Reading minibinder variants against a pseudouridine synthase

The target is a pseudouridine synthase from Myxococcota.

Target sequence: MKTSHVVPAELGGKSLDAVVRALFEVSWGKARGYIETGKIEADGEVVTVVERRVRAGVTVSLDLAARRPRPDELEKERIVFVDAHVVVVNKPAGISTVPYDDTETGTLDERVRAALQRSGRERGQRPPLGVVHRIDKETTGLVVFTRSWLAKQSLASQFRVHSVHRLYRAMVHGVMTSRSLTSHLVEDRGDGLRGSIERMKGNRPRLEAGQRAVTHVDVDERLSGGAAAKEGATLVTCRLETGRTHQIRVHLSEVGHPLIGERVYCREYSGERIPAPRLMLHAAELGFLHPKTEEPMKFTVPVPADFAETLARLRAKAP

Starting binder sequence: SPDFALLKQTTYEGYDIMIWSLDDKKAELWVYDKDGDVSTYPVPNDPDLFDKSIKESVEEYRK

Predicted starting complex, target first:
Amino acid sequence: MKTSHVVPAELGGKSLDAVVRALFEVSWGKARGYIETGKIEADGEVVTVVERRVRAGVTVSLDLAARRPRPDELEKERIVFVDAHVVVVNKPAGISTVPYDDTETGTLDERVRAALQRSGRERGQRPPLGVVHRIDKETTGLVVFTRSWLAKQSLASQFRVHSVHRLYRAMVHGVMTSRSLTSHLVEDRGDGLRGSIERMKGNRPRLEAGQRAVTHVDVDERLSGGAAAKEGATLVTCRLETGRTHQIRVHLSEVGHPLIGERVYCREYSGERIPAPRLMLHAAELGFLHPKTEEPMKFTVPVPADFAETLARLRAKAP
Amino acid sequence: SPDFALLKQTTYEGYDIMIWSLDDKKAELWVYDKDGDVSTYPVPNDPDLFDKSIKESVEEYRK
């Protein structure tokens, strides 16, 4: 049996557990239990995060017969575009694009494949899904997968010749100026981390041993940084000419402006580290030619809530 | 070797086959049939195993 209430004005902006407790007249423990086991919807969306804020006017529903959502299911809203050749998705933080090893499960490619099977348009065979690029586990935003033989070949070529449009939103430590960053990346700069040959001390390989990498950084906003950011912070847009593994993270760290939330490419950073829930990097725009029609395609997704909340804190003046 | 590169393209028992790298350990195998239908399978990025991977992927495709 499903019961629904519209959130009244006095409950607007409160956490979902408080709203559920008040609307359904249950204990805190029951309210949280219902949320965590997938029995609560807000405007038709199953919500399992107890601290989710809900606005007045939202319809909140309780279905005691509902099954808990699987952790590895991809929400429908994350599929940005789909046709016979491509599928474009908005990757959440905390999952890999593809498995790191045989033991990793719940990766984006697996979730997309499962979502395509649920659509009911494929025969009973395993849907085709080809990988042509990836973004880091803690990076959010746009990823394209290929669904056809033609699309795999076309998009693999477009990424290889660097003809795709890729634009990232990011927040960095310190006050940065707009600039272009060009280097040759290697997998091991001498300490097991990726780095630029041009920045290595001793045992420097020839530039041809590295992969050319180009990141164009435009400053969007200087941030006050709040109490935790004495050196300030900067909101930037990164336009990729190339898309090498960890490219933005390495380039920004090497010029003294590591990403906020960085946990790997920050060994030489001596300033105070600004707290963040994860790496503040978002793949906001993706553009390519359609593999069959050759029509230009461009996709844009807004920054996620955790990025926006961190940005709001860094805009606030120190108390 | 580079990621996301074509490693092998061949035919097997009337199917067209591609194998593409994901990284130095993992690859992606494509099976394309005469009716125009296609599937993809995870396989090792190991040339010594490609013939086995092709056989197993086509057997799975036929199920």

All structures and binding effects here are model predictions, so experiments could show something different.

Q: What happens when the starting binder takes I17->V in its second strand and D23->K in the following loop?

A: Predicted binding is much weaker. Binder I17 only grazes target W149, and binder D23 only grazes target R134. The variant has no reliable modelled pose, and those faint contacts do not explain the loss. A lysine near R134 might be repelled, but neither change is tested alone. The starting design remains the baseline.

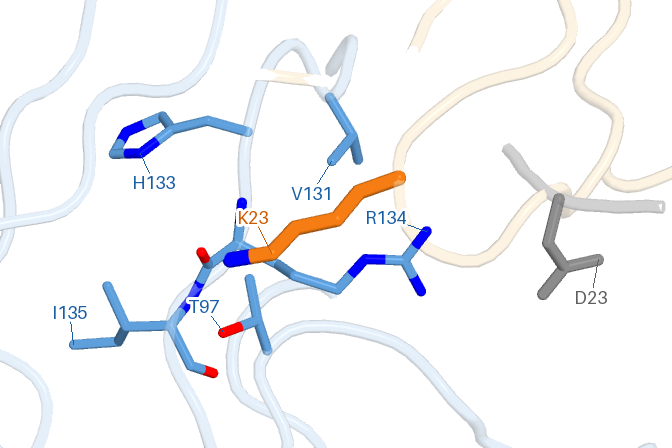
D23->K, overlaid on the earlier pose near target V131, H133 and R134, with the old side chain gray, the new one orange and target residues blue. Only one of the repeated predictions is pictured each time, with dashes for its possible hydrogen bonds; a bond that most other predictions lack is treated as absent in the text.

Q: How does M18->Y, in the binder's second strand, fare?

A: It brings a large predicted loss and is not kept. Binder M18 rests against W149 and Q153 on a target helix, while the tyrosine variant cannot be placed with confidence. Flexible methionine may follow this surface in a way that a rigid ring cannot.

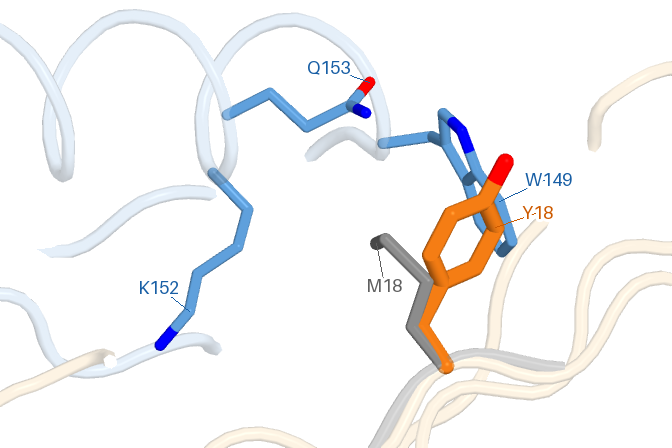
M18->Y, overlaid on the earlier pose beside target W149, K152 and Q153.

Q: What about E28->A with Y32->F, both in the binder's third strand?

A: The pair underperforms badly in silico, so the baseline stays. Binder E28 lies against target G130, hydrogen bonds to the V131 backbone and forms a salt bridge with K152. Binder Y32 leans on target W149. No dependable pose emerges for the variant. Alanine cannot make glutamate's polar contacts, whereas phenylalanine retains a ring, so E28->A is the likelier cause, though it is not isolated.

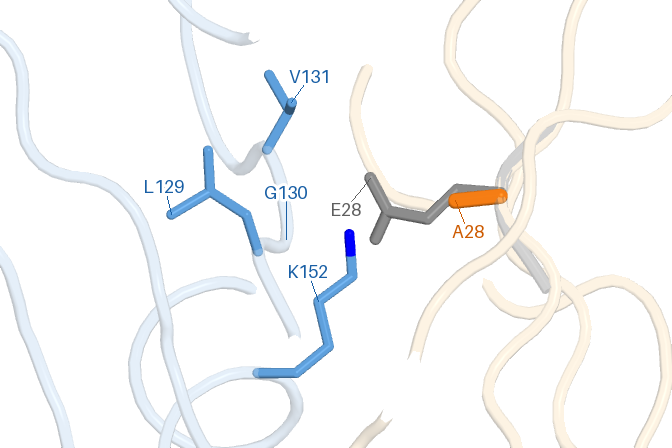
E28->A, overlaid on the earlier pose with target G130, V131 and K152.

Q: What does T40->W do in the binder's fourth strand?

A: This variant is predicted to bind far more weakly and is set aside. Binder T40 hydrogen bonds to target R113 and the L129 backbone, sits against P128, and uses its own backbone to bond with R126. With tryptophan, the binder's placement becomes uncertain. The bulky ring probably cannot fit where threonine's small hydroxyl-bearing side chain does.

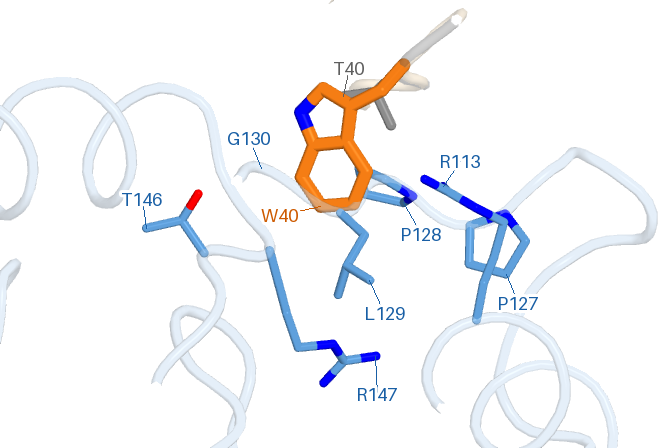
T40->W, overlaid on the earlier pose among target R113, P128 and L129.

Q: How does the binder respond to the loop change D23->N?

A: Predicted binding is stronger, and this variant becomes the baseline. Where D23 just brushed target R134, N23 lies against target Y100 and hydrogen bonds to its backbone. Binder K25 also meets Y100. Binder K26 trades its hydrogen bonds to the target backbone at P99 and Y100 for contact with D101 and a salt bridge to D102, while binder Y61 loses contact with target Q125. Removing a negative charge plausibly lets the binder loop settle beside this acidic stretch of the target.

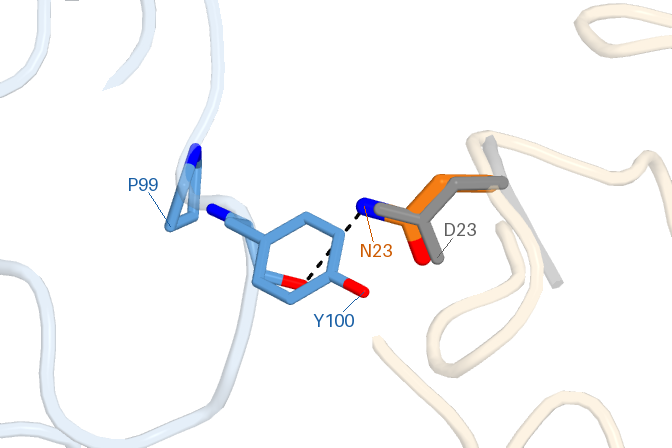
D23->N beside target P99 and Y100, with the old binder overlaid on the new pose.

Q: With N23 in place, what follows from F4->Q in the binder's first strand?

A: A large predicted loss follows, and F4 stays. Its ring nestles against target V131, V132, H133 and R134, and the glutamine variant has no trustworthy pose. A flexible polar side chain is probably a poor substitute for a broad nonpolar face covering this loop.

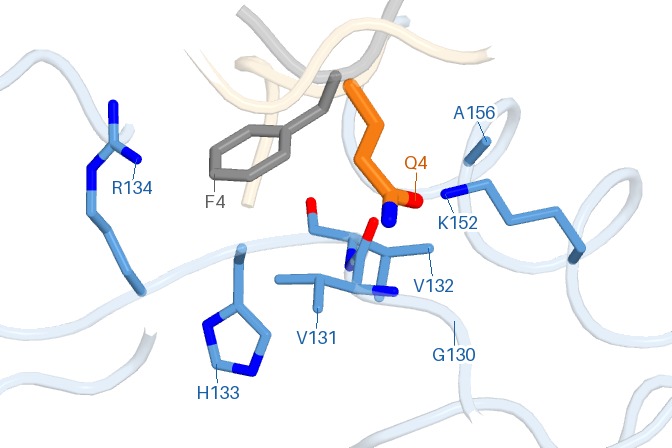
F4->Q, overlaid on the earlier pose along target V131, V132, H133 and R134.

Q: What is the effect of V38->G in the binder's fourth strand?

A: It outperforms the baseline in silico and is carried forward. Binder V38 presses on target P128, whereas G38 only skims R126 and P128. Meanwhile, binder T40 gains close contact with target L129. Removing the branched side chain may help the strand seat itself, outweighing the contact given up.

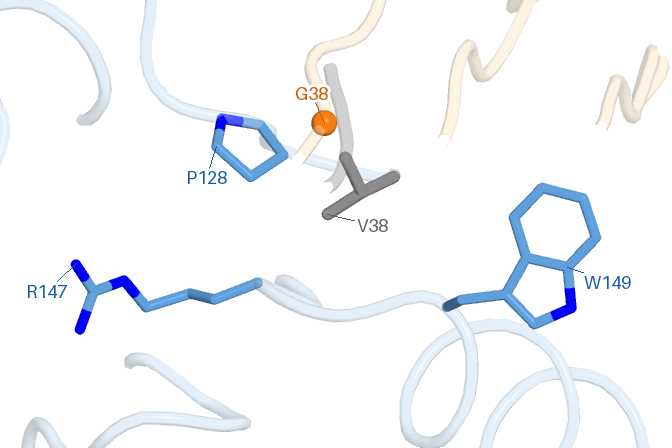
V38->G with target P128, R147 and W149.

Q: What does M18->Y do now that the binder carries N23 and G38?

A: Predicted binding is again far weaker, so M18 is retained. This time there is a pose to inspect. Binder Y18 still meets target W149 but loses methionine's contact with Q153. Binder D16 also parts from target W149, binder W20 from target Q153, and binder T40 loses its close packing with target L129. The ring seems to disturb the fit well beyond its own position.

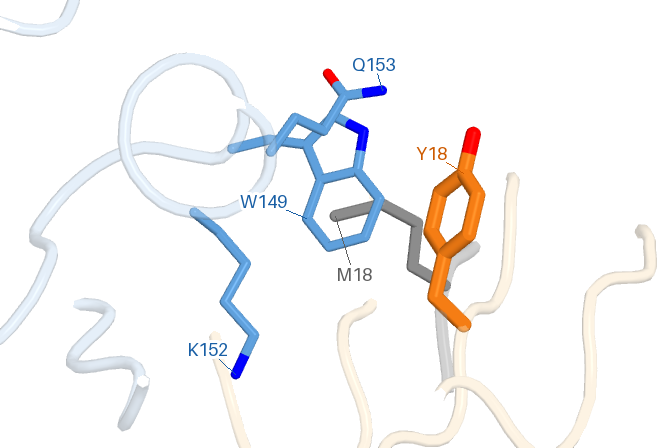
M18->Y with target W149, K152 and Q153.

Q: How do K26->E in the binder's third strand and S39->D in its fourth work out together?

A: They produce a large predicted loss, and neither is kept. Binder K26 contacts target D101 and forms a salt bridge with D102, but E26 hardly reaches either. Binder S39 hydrogen bonds to the target R126 backbone, while D39 makes only glancing contacts. Packing also lapses between binder T40 and target P128, and between binder Y41 and target R126. Repulsion between E26 and the target's aspartates is a reasonable explanation, although the lost S39 bond could matter too.

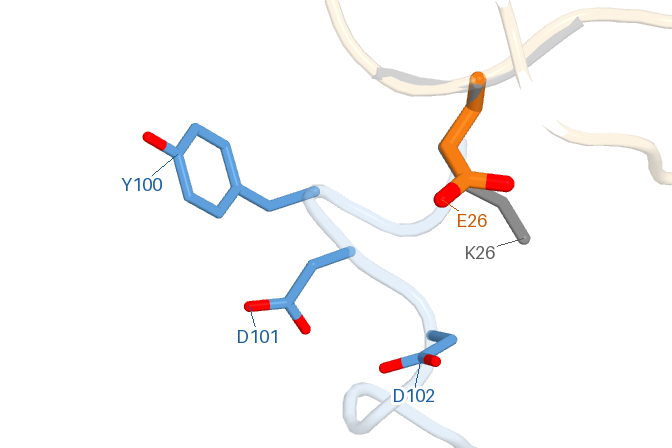
K26->E near target Y100, D101 and D102.

Q: What comes of pairing Y32->R in the binder's third strand with G38->A in its fourth?

A: The variant is predicted to bind more tightly and becomes the baseline. Binder R32 rests on target W149 as the tyrosine did, and binder A38, much like glycine, only brushes the target loop from R126 to P128. These similar contacts leave the gain unexplained. Arginine can interact favorably with an aromatic ring, and alanine usually suits a strand better than glycine, but neither change can be credited alone.

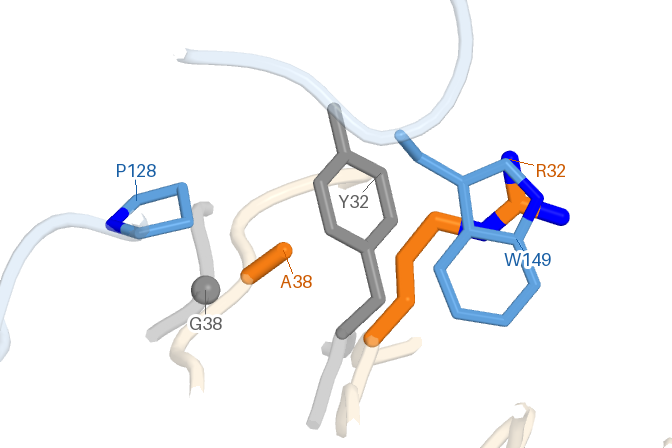
Y32->R and G38->A with target P128 and W149.

Q: What happens with K25->Y, in the loop before the binder's third strand?

A: Predicted binding is about the same, so the baseline keeps K25. The lysine lies against target Y100, while the tyrosine makes only faint contact with it. That contact appears to contribute little.

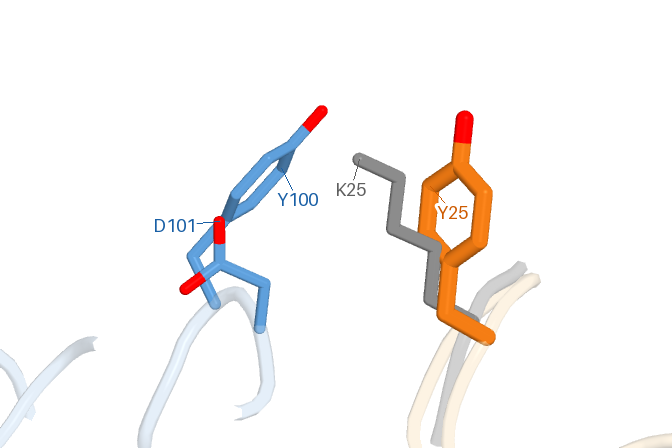
K25->Y near target Y100 and D101.

Q: How about D3->E near the binder's N terminus, together with K26->R in its third strand?

A: The result is roughly a tie in silico, and the baseline stands. Binder E3 preserves the salt bridge from D3 to target R134. Binder R26 lies along target P99, Y100 and D101, as K26 does in this baseline, but lacks the salt bridge to D102. The backbone hydrogen bond from binder T40 to target R126 also disappears. Both changes conserve charge, which may be why they are tolerated.

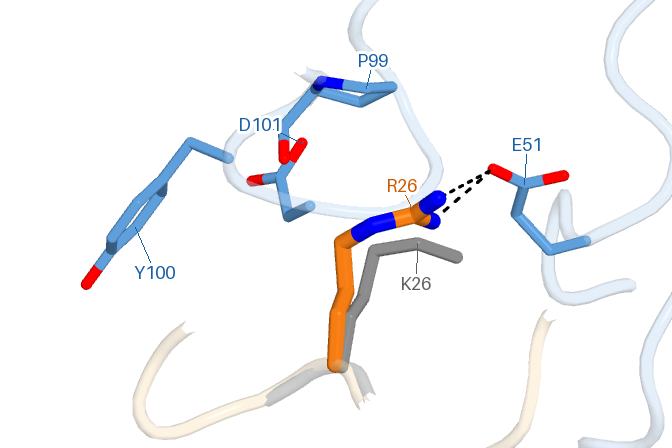
K26->R beside target P99, Y100 and D101, with the old binder overlaid on the new pose.

Q: What does Y41->F do in the binder's fourth strand?

A: There is no clear predicted gain or loss, and Y41 stays. In this baseline it only grazes target R126, and F41 has no persistent target contact. The hydroxyl seems to matter little at this edge of the interface.

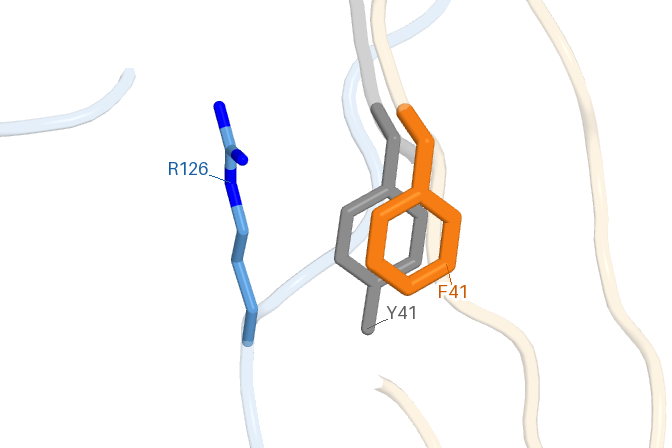
Y41->F near target R126.

Q: And Y61->F, in the binder's helix?

A: It performs on a par with the baseline in silico and is not adopted. Binder Y61, which in this baseline again rests against target Q125, gives way to a ring that scarcely reaches it. The backbone of binder K63 gains a hydrogen bond to Q125, possibly offsetting the difference.

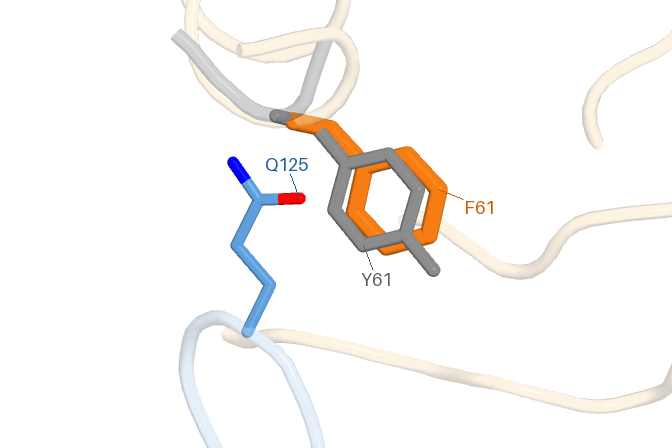
Y61->F near target Q125.

Q: What results from the binder loop change L22->V combined with R32->K in the third strand?

A: Predicted binding is essentially unchanged, and the baseline holds. Binder V22 contacts target V98 where L22 contacted V131, and the backbone hydrogen bond to target R134 survives. Binder K32 sits against target W149 as R32 did. Both positions seem to accept a chemically similar replacement, at least in combination.

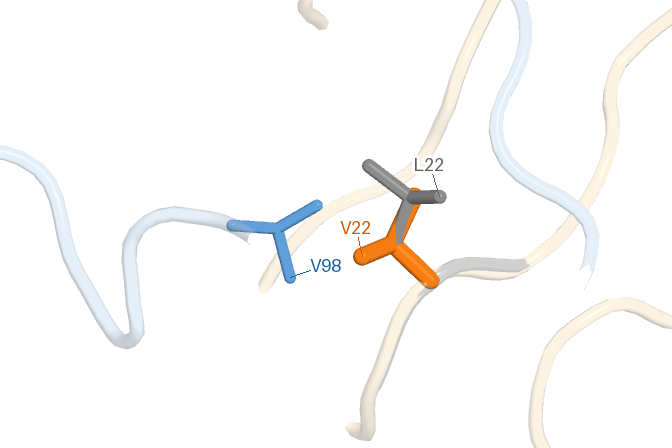
L22->V beside target V98, with the old binder overlaid on the new pose.

The best design overall differs from the start by D23->N, Y32->R and V38->A, and it is predicted to bind much more tightly, with a confidently modelled interface.

Final binder sequence: SPDFALLKQTTYEGYDIMIWSLNDKKAELWVRDKDGDASTYPVPNDPDLFDKSIKESVEEYRK

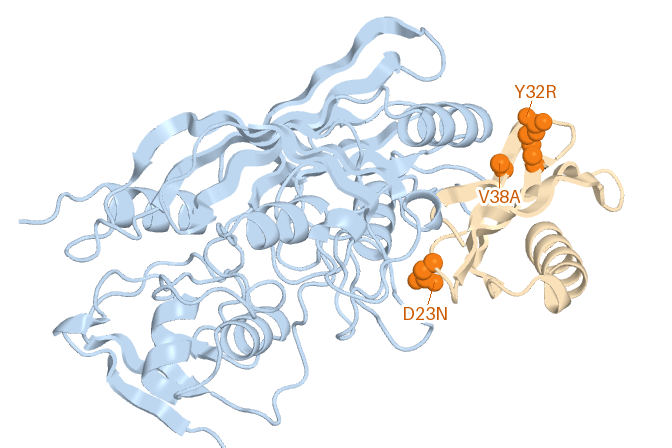
The whole final complex, with the target pale blue, the binder pale orange and the side chains that differ from the start as orange spheres.

For this target, the predictions favor a binder sheet that covers the target loop from R126 to R134 and the helix bearing W149, K152 and Q153. The clearest preferences on the binder are aromatic F4, flexible nonpolar M18 and small, hydrogen-bonding T40. Acidic E28, paired with target K152, probably belongs with them, though it is changed only in a pair. Binder W20 and W30 supply broad contacts with the target helix but are never varied.

Around that core, the predictions favor neutral asparagine at binder position 23 for the target Y100 backbone, and a small residue at 38. Paired changes suggest a positive side chain at 26 near target D101 and D102, serine at 39, and arginine or lysine at 32 against target W149. Either acidic residue at binder position 3 can pair with target R134, and positions 22, 25, 41 and 61 tolerate the replacements tried. The changes to avoid in the binder are bulky rings at 18 or 40, a polar replacement for F4 and, less certainly, removing the acid at 28 or adding acids at 26 and 39.